# Mutating a minibinder against an Emcibacter thioesterase

The target was a PaaI family thioesterase from Emcibacter.

Target sequence: MSLDLKQILPYVMHANKIGIEILGTEGTAVLSRLNYSDAISVGKGKGIIANGAVSTLLDTALGMAVFQKVGELRGMATLDLRVDFLRASTPFSPINARSECIRLTREVAFVQGEAWCEDPAQPVARASAAFSISDQNVGSMG

Starting minibinder: SNDIYVYVDEDGNQYVVSPKKDDPNTSILRFIDKDGKQFGWLEIKNFDPDSVIEPDSMKVYKIKQ

A model of the two together, with the target as the first chain:
Amino acid sequence: MSLDLKQILPYVMHANKIGIEILGTEGTAVLSRLNYSDAISVGKGKGIIANGAVSTLLDTALGMAVFQKVGELRGMATLDLRVDFLRASTPFSPINARSECIRLTREVAFVQGEAWCEDPAQPVARASAAFSISDQNVGSMG
Amino acid sequence: SNDIYVYVDEDGNQYVVSPKKDDPNTSILRFIDKDGKQFGWLEIKNFDPDSVIEPDSMKVYKIKQ
């Protein structure tokens, strides 16, 4: 299995900058969390996390689910991403997410995820995406 | 082999691959910032240290278990 640190490093470092943590795996599912900070909040003093930050959490979570399923990150690109924002976050609360690759073909991974504050039955957002996946070592010769 | 591989970037962040206990085909990849705080981890299957692609500036350490 190939591990391409050149691709993963900017991705995880960017996510960490806004407070995203990857909390590990449950089978092929990935658990993650976006910690609260005023820098990503809206509504001046209301403590509600901005939808842009929720989208970043879900994009990160979905990409990590592809990585977890494939076991490598070479040659991945987002083909489509849809995020449904269902309700505002709980004031001053972190947001948890669970993501999973639901189907892997030779060239495409299909992933879905949900984000919630305290109750996973009451998600703040839901996402689905498709990623292109290279089926070979990129451009390398022996 | 139960070796641990530590990849360290120019800023001091670490990416640590260690074998999962009692699962010979699974390794744990941990993400550790420059201050030593772990901010994530994932399972990876059939880790091959000879197949890792890292930036030229990255230092690699092998720790025997």

Every structure and binding effect described here was computed rather than measured.

## E43→L and I53→R

The backbone of binder E43, on strand 4, hydrogen-bonded to target Q68. Binder I53, in a loop, made backbone hydrogen bonds with target L3 and L5 and lay against D4 and K6.

Binding-wise, the variant was predicted to be about unchanged, so the starting design remained the incumbent. L43 kept the backbone bond, while R53 exchanged the old contacts for a hydrogen bond to target N137. Binder L29 also left target F67. Gains and losses may have cancelled.

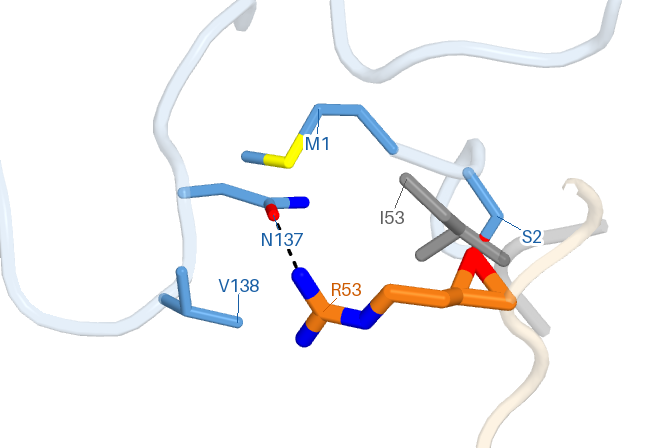
I53→R near target M1, S2, N137 and V138, with the old binder laid onto the new pose, the old side chain gray, the new one orange and target residues blue. Only one of the repeated predictions is pictured each time, with dashes for its possible hydrogen bonds; the discussion ignores those that don't recur across predictions.

## D48→M

Binder D48, a loop residue, only grazed target M1.

Following D48→M, the binder was predicted to bind about as strongly as before, and the mutation was set aside. M48 gained a backbone hydrogen bond with target M1, but a bond to a chain end, which is often mobile, may be worth little.

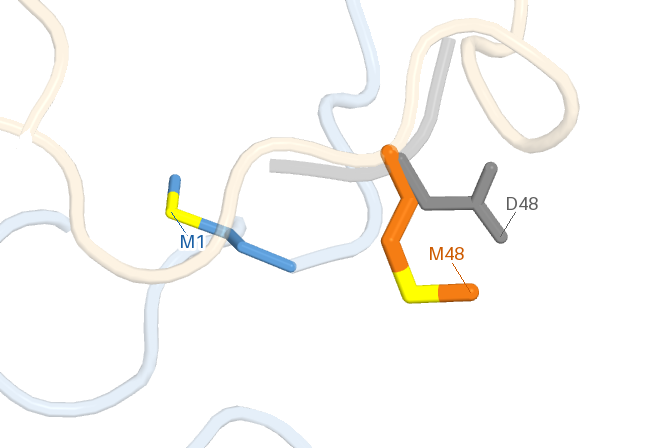
D48→M beside target M1.

## Y15→K, L29→F, K45→M and I53→N

Binder Y15 on strand 2 rested on target L9, and L29 on strand 3 met target F67. Binder K45 on strand 4 brushed target M1, while I53 ran along target L3 to K6.

Were the binder to take on these mutations, the expected result would be a loss of binding. The incumbent stayed, and the variant had no reliable pose. Placing a charge against target L9 was one plausible cost, though no mutation was isolated.

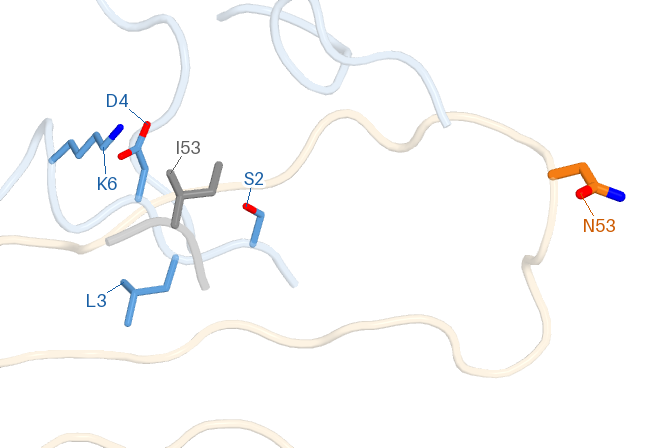
I53→N near target S2, L3, D4 and K6, with the variant laid onto the earlier pose.

## F31→S

The ring of binder F31, on strand 3, covered target I8 and V12.

Introduced into the incumbent, F31→S produced a predicted loss in binding and was discarded. The complex could not be modelled with confidence. Serine is small and polar, and probably left this hydrophobic patch uncovered.

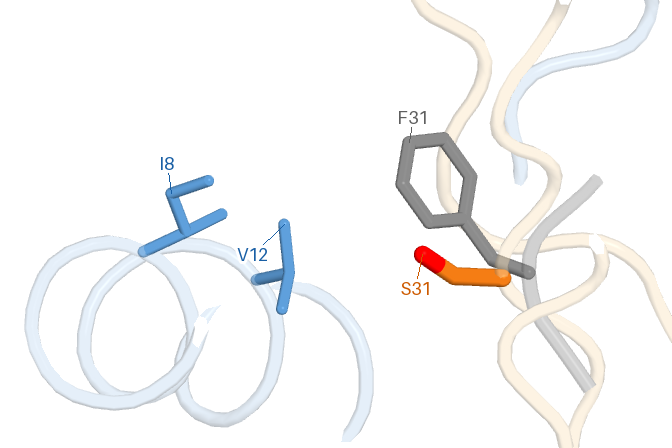
F31→S beside target I8 and V12.

## Y15→K, D48→F, I53→L and E54→H

Binder Y15 contacted target L9. In the binder's loop, D48 skimmed target M1, I53 paired with the backbone of target L3 and L5, and E54 lay against target L5.

Binding-wise, this variant was predicted to be impaired, and it was dropped. Its placement was uncertain. It shared Y15→K with an earlier weakened variant, which cast suspicion on lysine there without proving the case.

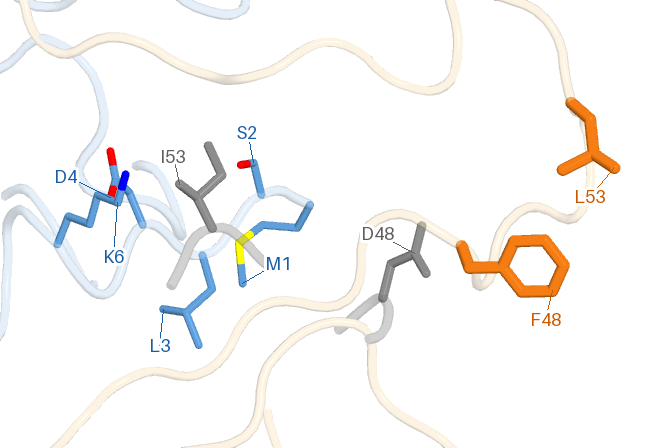
I53→L and D48→F near target M1, S2, L3, D4 and K6, with the variant laid onto the earlier pose.

## K45→E

Binder K45, on strand 4, had only a glancing contact with target M1.

Following K45→E, the binder was predicted to bind far more strongly, and the variant became the incumbent. E45 itself still hardly met the target. Nearby, binder I44 gained contact with target L3, D48 a backbone bond with target M1, and S51 closer contact with target S2, while E43 lost its bond to target Q68. Reversing the charge may have suited the surroundings, which include target K69, but the contacts did not explain so large a gain.

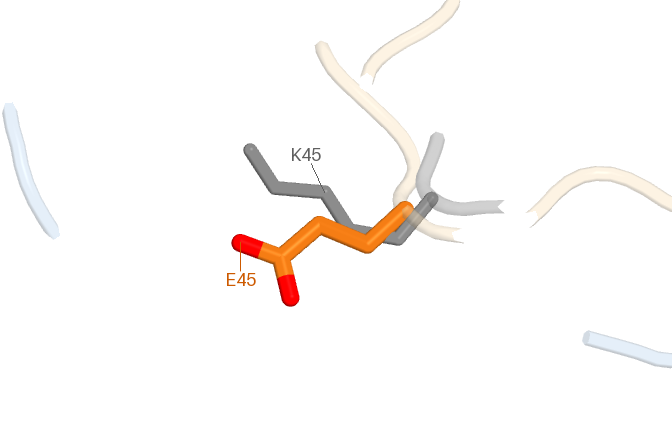
K45→E, with no target residue close enough to be drawn.

## F47→K

Binder F47, in the loop after strand 4, leaned on target L3.

Were the binder to take on F47→K, essentially no change in binding would be expected, so the incumbent was kept. K47 only brushed target M1 and E72. Binder V17 reached target L3 and E45 gained a backbone bond with target Q68, while L42 left target I22 and V30. This rearrangement apparently made up for the missing ring.

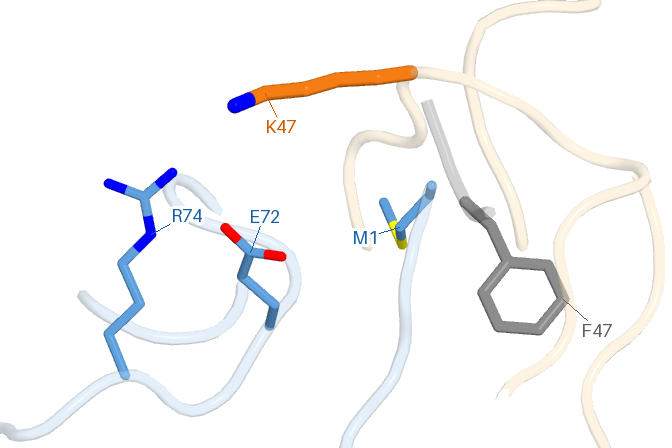
F47→K near target M1, E72 and R74, with the old binder laid onto the new pose.

## F39→L, L42→R, E43→Y and S51→D

On strand 4, binder F39 covered target V12, M13 and N16 and made a backbone bond with I22. Binder L42 sat against target I22, V30 and M64. Binder E43 and loop residue S51 touched and hydrogen-bonded to target T25 and S2, respectively.

Introduced into the incumbent, these mutations produced a large predicted loss and were discarded. No dependable pose emerged. Arginine among hydrophobic side chains was a likely liability, as was losing the ring at 39.

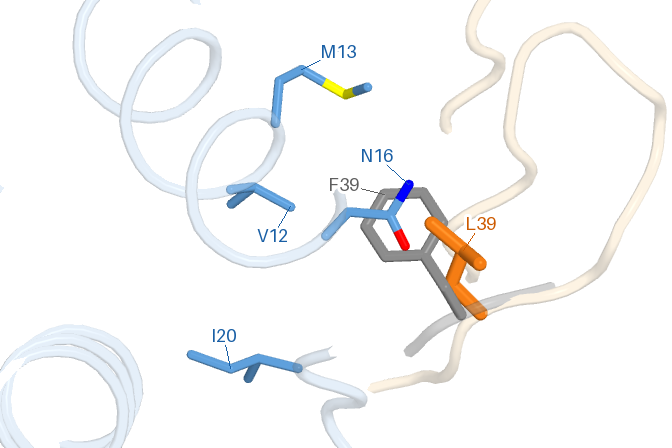
F39→L near target V12, M13, N16 and I20, with the variant laid onto the earlier pose.

## Y7→I, F39→M, I44→V and S51→T

Binder Y7, on strand 1, touched target L5, and F39 covered target V12, M13 and N16. Binder I44 met target M1 and L3, and S51 bonded to target S2.

Binding-wise, the variant was predicted to be severely impaired and was not kept. It could not be placed reliably. Although the mutations looked mild, removing rings and shortening I44 may together have thinned the hydrophobic surface.

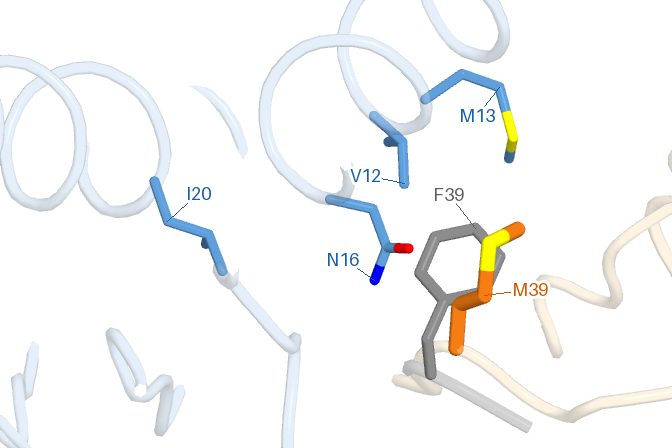
F39→M near target V12, M13, N16 and I20.

## D9→T, Y15→F, L42→H and I53→A

Binder D9, on strand 1, grazed target L9, which Y15 contacted more fully. Binder L42 sat against target I22, V30 and M64, and I53 made backbone bonds with target L3, L5 and K6.

Following these mutations, the binder was predicted to bind far more weakly, and the incumbent stood. The pose was again unresolved. Like arginine, histidine may have been too polar for position 42, although neither was tested alone.

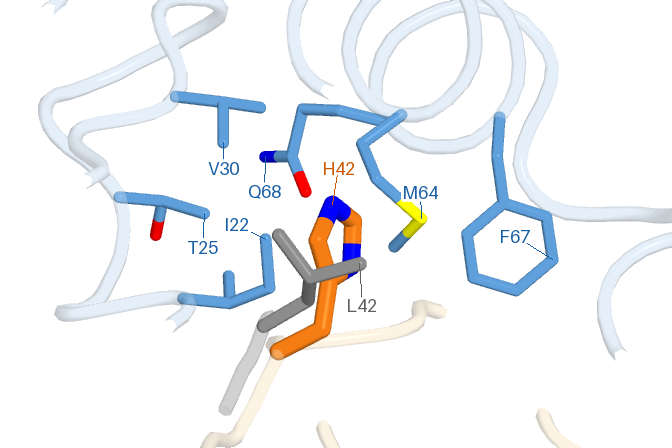
L42→H among target I22, T25, V30, M64, F67 and Q68.

## F39→W, F47→K, I53→T and S57→D

Binder F39 lay on target V12, M13 and N16, F47 on target L3, and I53 along target L3 to K6. Binder S57, in a loop, had no lasting target contact.

Were the binder to take on this set, the predicted result would be an improvement in binding, and all four mutations were carried forward. W39 covered target V12 and N16 and kept the backbone bond with I22. K47 hydrogen-bonded to the backbone of target V70 and touched G71. T53 retained the bond to target L3 and contact with D4, while D57 stayed clear. Binder V17, L29 and I44 gained contacts with target L3, L5 and F67, respectively, though L42 left target I22 and V30. The larger ring may have helped, but its share could not be separated.

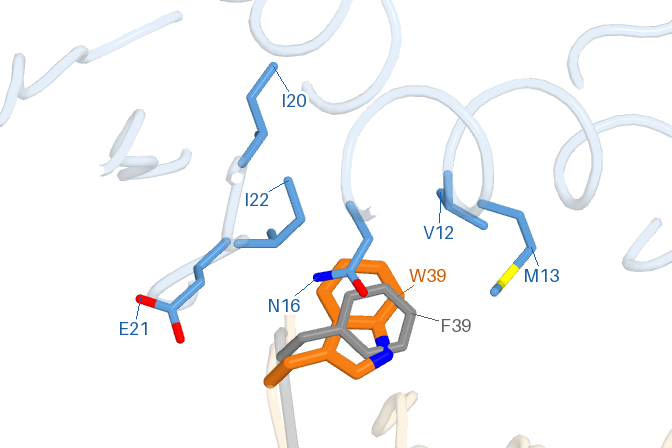
F39→W near target V12, M13, N16, I20, E21 and I22.

## F31→Y

Binder F31 still faced target I8 and V12.

Introduced into the incumbent, F31→Y produced a large predicted loss in binding and was dropped. The model gave no trustworthy pose. Tyrosine adds only a hydroxyl, which suggested that this site lacked either the room or a hydrogen-bonding partner for it.

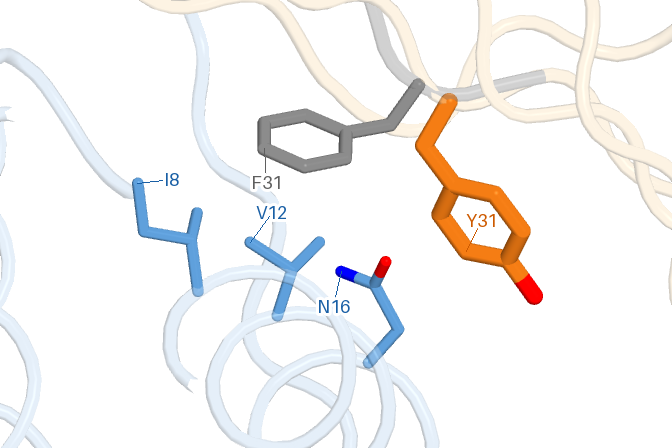
F31→Y near target I8, V12 and N16.

## W39→Y and E43→H

Binder W39 covered target V12 and N16 and paired with the backbone of I22. Binder E43 touched target T25 and bonded to it through its own backbone.

Binding-wise, the variant was predicted to be greatly impaired, leaving the incumbent in place. Its position on the target was uncertain. A hydroxyl near target V12 may have been unfavorable, but histidine at 43 could also have been responsible.

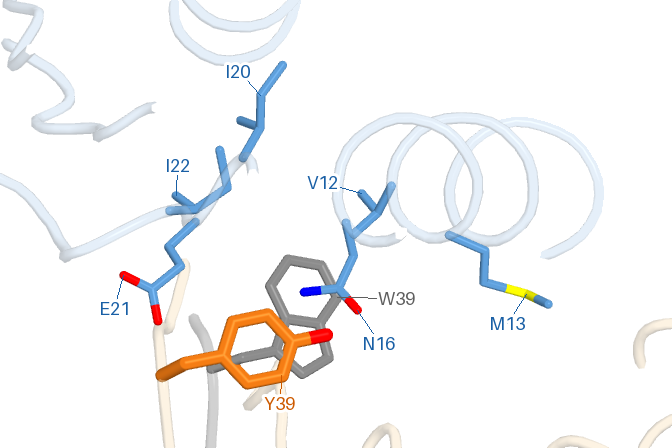
W39→Y near target V12, M13, N16, I20, E21 and I22.

## K37→N, E43→L, K47→F and T53→R

Binder K37, in a loop, made no persistent target contact, while E43 met target T25. Binder K47 engaged target V70 and G71, and T53 engaged target L3 and D4.

Following these mutations, the binder was expected to bind far more weakly, and none was retained. No convincing complex was obtained. Leucine at 43 with arginine at 53 had been tolerated in the starting design, so the other mutations or the altered background probably mattered.

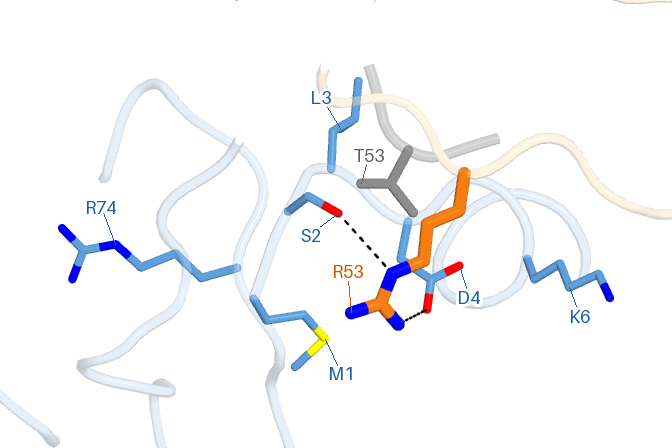
T53→R near target M1, S2, L3, D4, K6 and R74.

## Y15→V, E43→K, E45→R and D56→S

Binder Y15 touched target L9, E43 met target T25, and loop residue D56 grazed target K6. Binder E45 by now had a backbone bond with target Q68 and a salt bridge with K69.

Were the binder to take on these mutations, a loss of binding would be expected, so the incumbent stayed. V15 reached target L5 and L9, and K43 and S56 kept their predecessors' contacts. R45 held the backbone bond but lost the salt bridge, and binder K47 lost its bond to target V70. Added positive charge near target K69 was a plausible cause, consistent with the earlier benefit of K45→E.

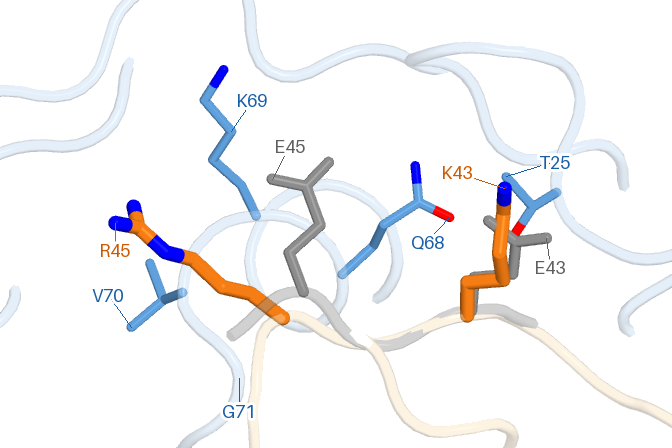
E45→R and E43→K near target T25, Q68, K69, V70 and G71.

## T53→R and E54→Y

Binder T53 made a backbone bond with target L3 and touched D4. Its loop neighbor E54 no longer had a stable target contact.

Introduced into the incumbent, the pair produced a predicted gain in binding and was carried forward. R53 formed a salt bridge with target D4 and backbone bonds with L3 and L5, despite lying near the like charge of target R74. Y54 settled against target L5. Binder N46 gained contact with target L3, while V17 and L29 withdrew from target L3 and L5. Since arginine at 53 had appeared in variants that did not improve, its value probably depended on context, perhaps including Y54.

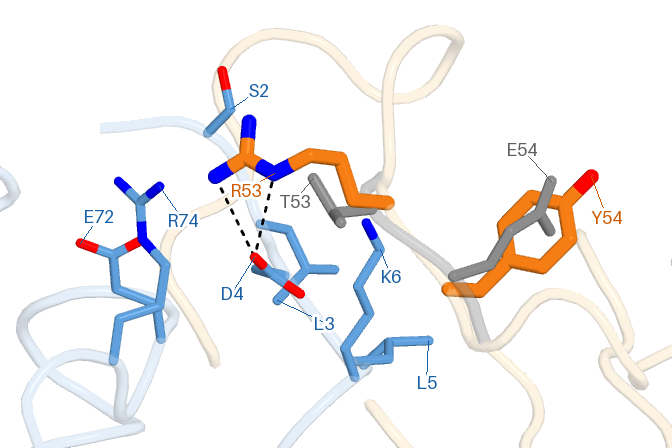
T53→R and E54→Y near target S2, L3, D4, L5, K6, E72 and R74.

## F31→V

In this incumbent, binder F31 rested on target V12.

Binding-wise, the F31→V variant was predicted to be severely impaired and was discarded. V31 scarcely reached target V12 and N16. Binder Y15 and L29 came into contact with target V12, but L29 left target F67, and W39 lost both target V12 and its backbone bond with I22. Hydrophobicity alone seemed insufficient without phenylalanine's size and shape.

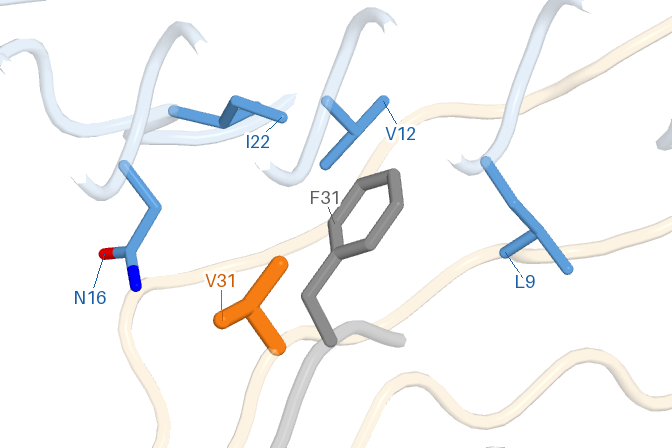
F31→V near target L9, V12, N16 and I22.

## W39→F and R53→I

These mutations restored starting residues. Binder W39 covered target V12 and N16, while R53 bonded to target L3, D4 and L5.

Following the reversions, the binder was predicted to bind more weakly, and the incumbent was kept. The pose shifted. F39 still covered target V12, M13 and N16, but I53 only brushed target L5 and L73, and binder I44, N46 and V52 all left target L3. The loosened hold on the target's N-terminus was the likelier cause, though neither reversion was isolated.

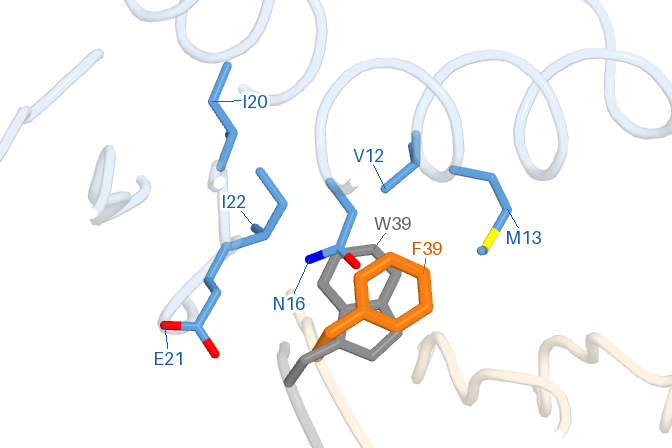
W39→F near target V12, M13, N16, I20, E21 and I22.

## The resulting design

The best design carried F39→W, K45→E, F47→K, I53→R, E54→Y and S57→D. It had a confidently modelled interface and was predicted to bind far better than the starting design.

Final sequence: SNDIYVYVDEDGNQYVVSPKKDDPNTSILRFIDKDGKQWGWLEIENKDPDSVRYPDDMKVYKIKQ

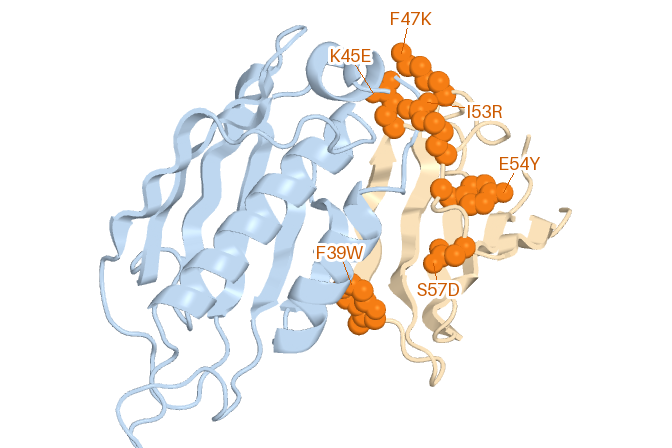
The final complex, with the target pale blue, the binder pale orange and side chains that differ from the start shown as orange spheres.

## What the target wants from a binder

The predictions favored backbone pairing supported by hydrophobic side chains. Binder strand 4 bonded to target I22 and G24 through W39 and W41, and to T25 and Q68 through E43 and E45. Binder L29, L42 and I44 supplied nonpolar surface for target M64 and F67, and Y15 and M58 did so for target L9.

Against the target helix bearing V12, the models favored phenylalanine at binder position 31 and tryptophan or phenylalanine at 39. Near target K69, they preferred glutamate at binder position 45 to a positive residue. Along the target's N-terminus, they favored backbone bonds from the binder loop, with R53 opposite target D4 and Y7, V52 and Y54 around target L5.

The clearest changes to avoid were shrinking binder F31 or adding a hydroxyl to it. Lysine at 15, polar residues at 42, and leucine, methionine or tyrosine at 39 also accompanied predicted losses, but only alongside other mutations, so those cautions were less certain.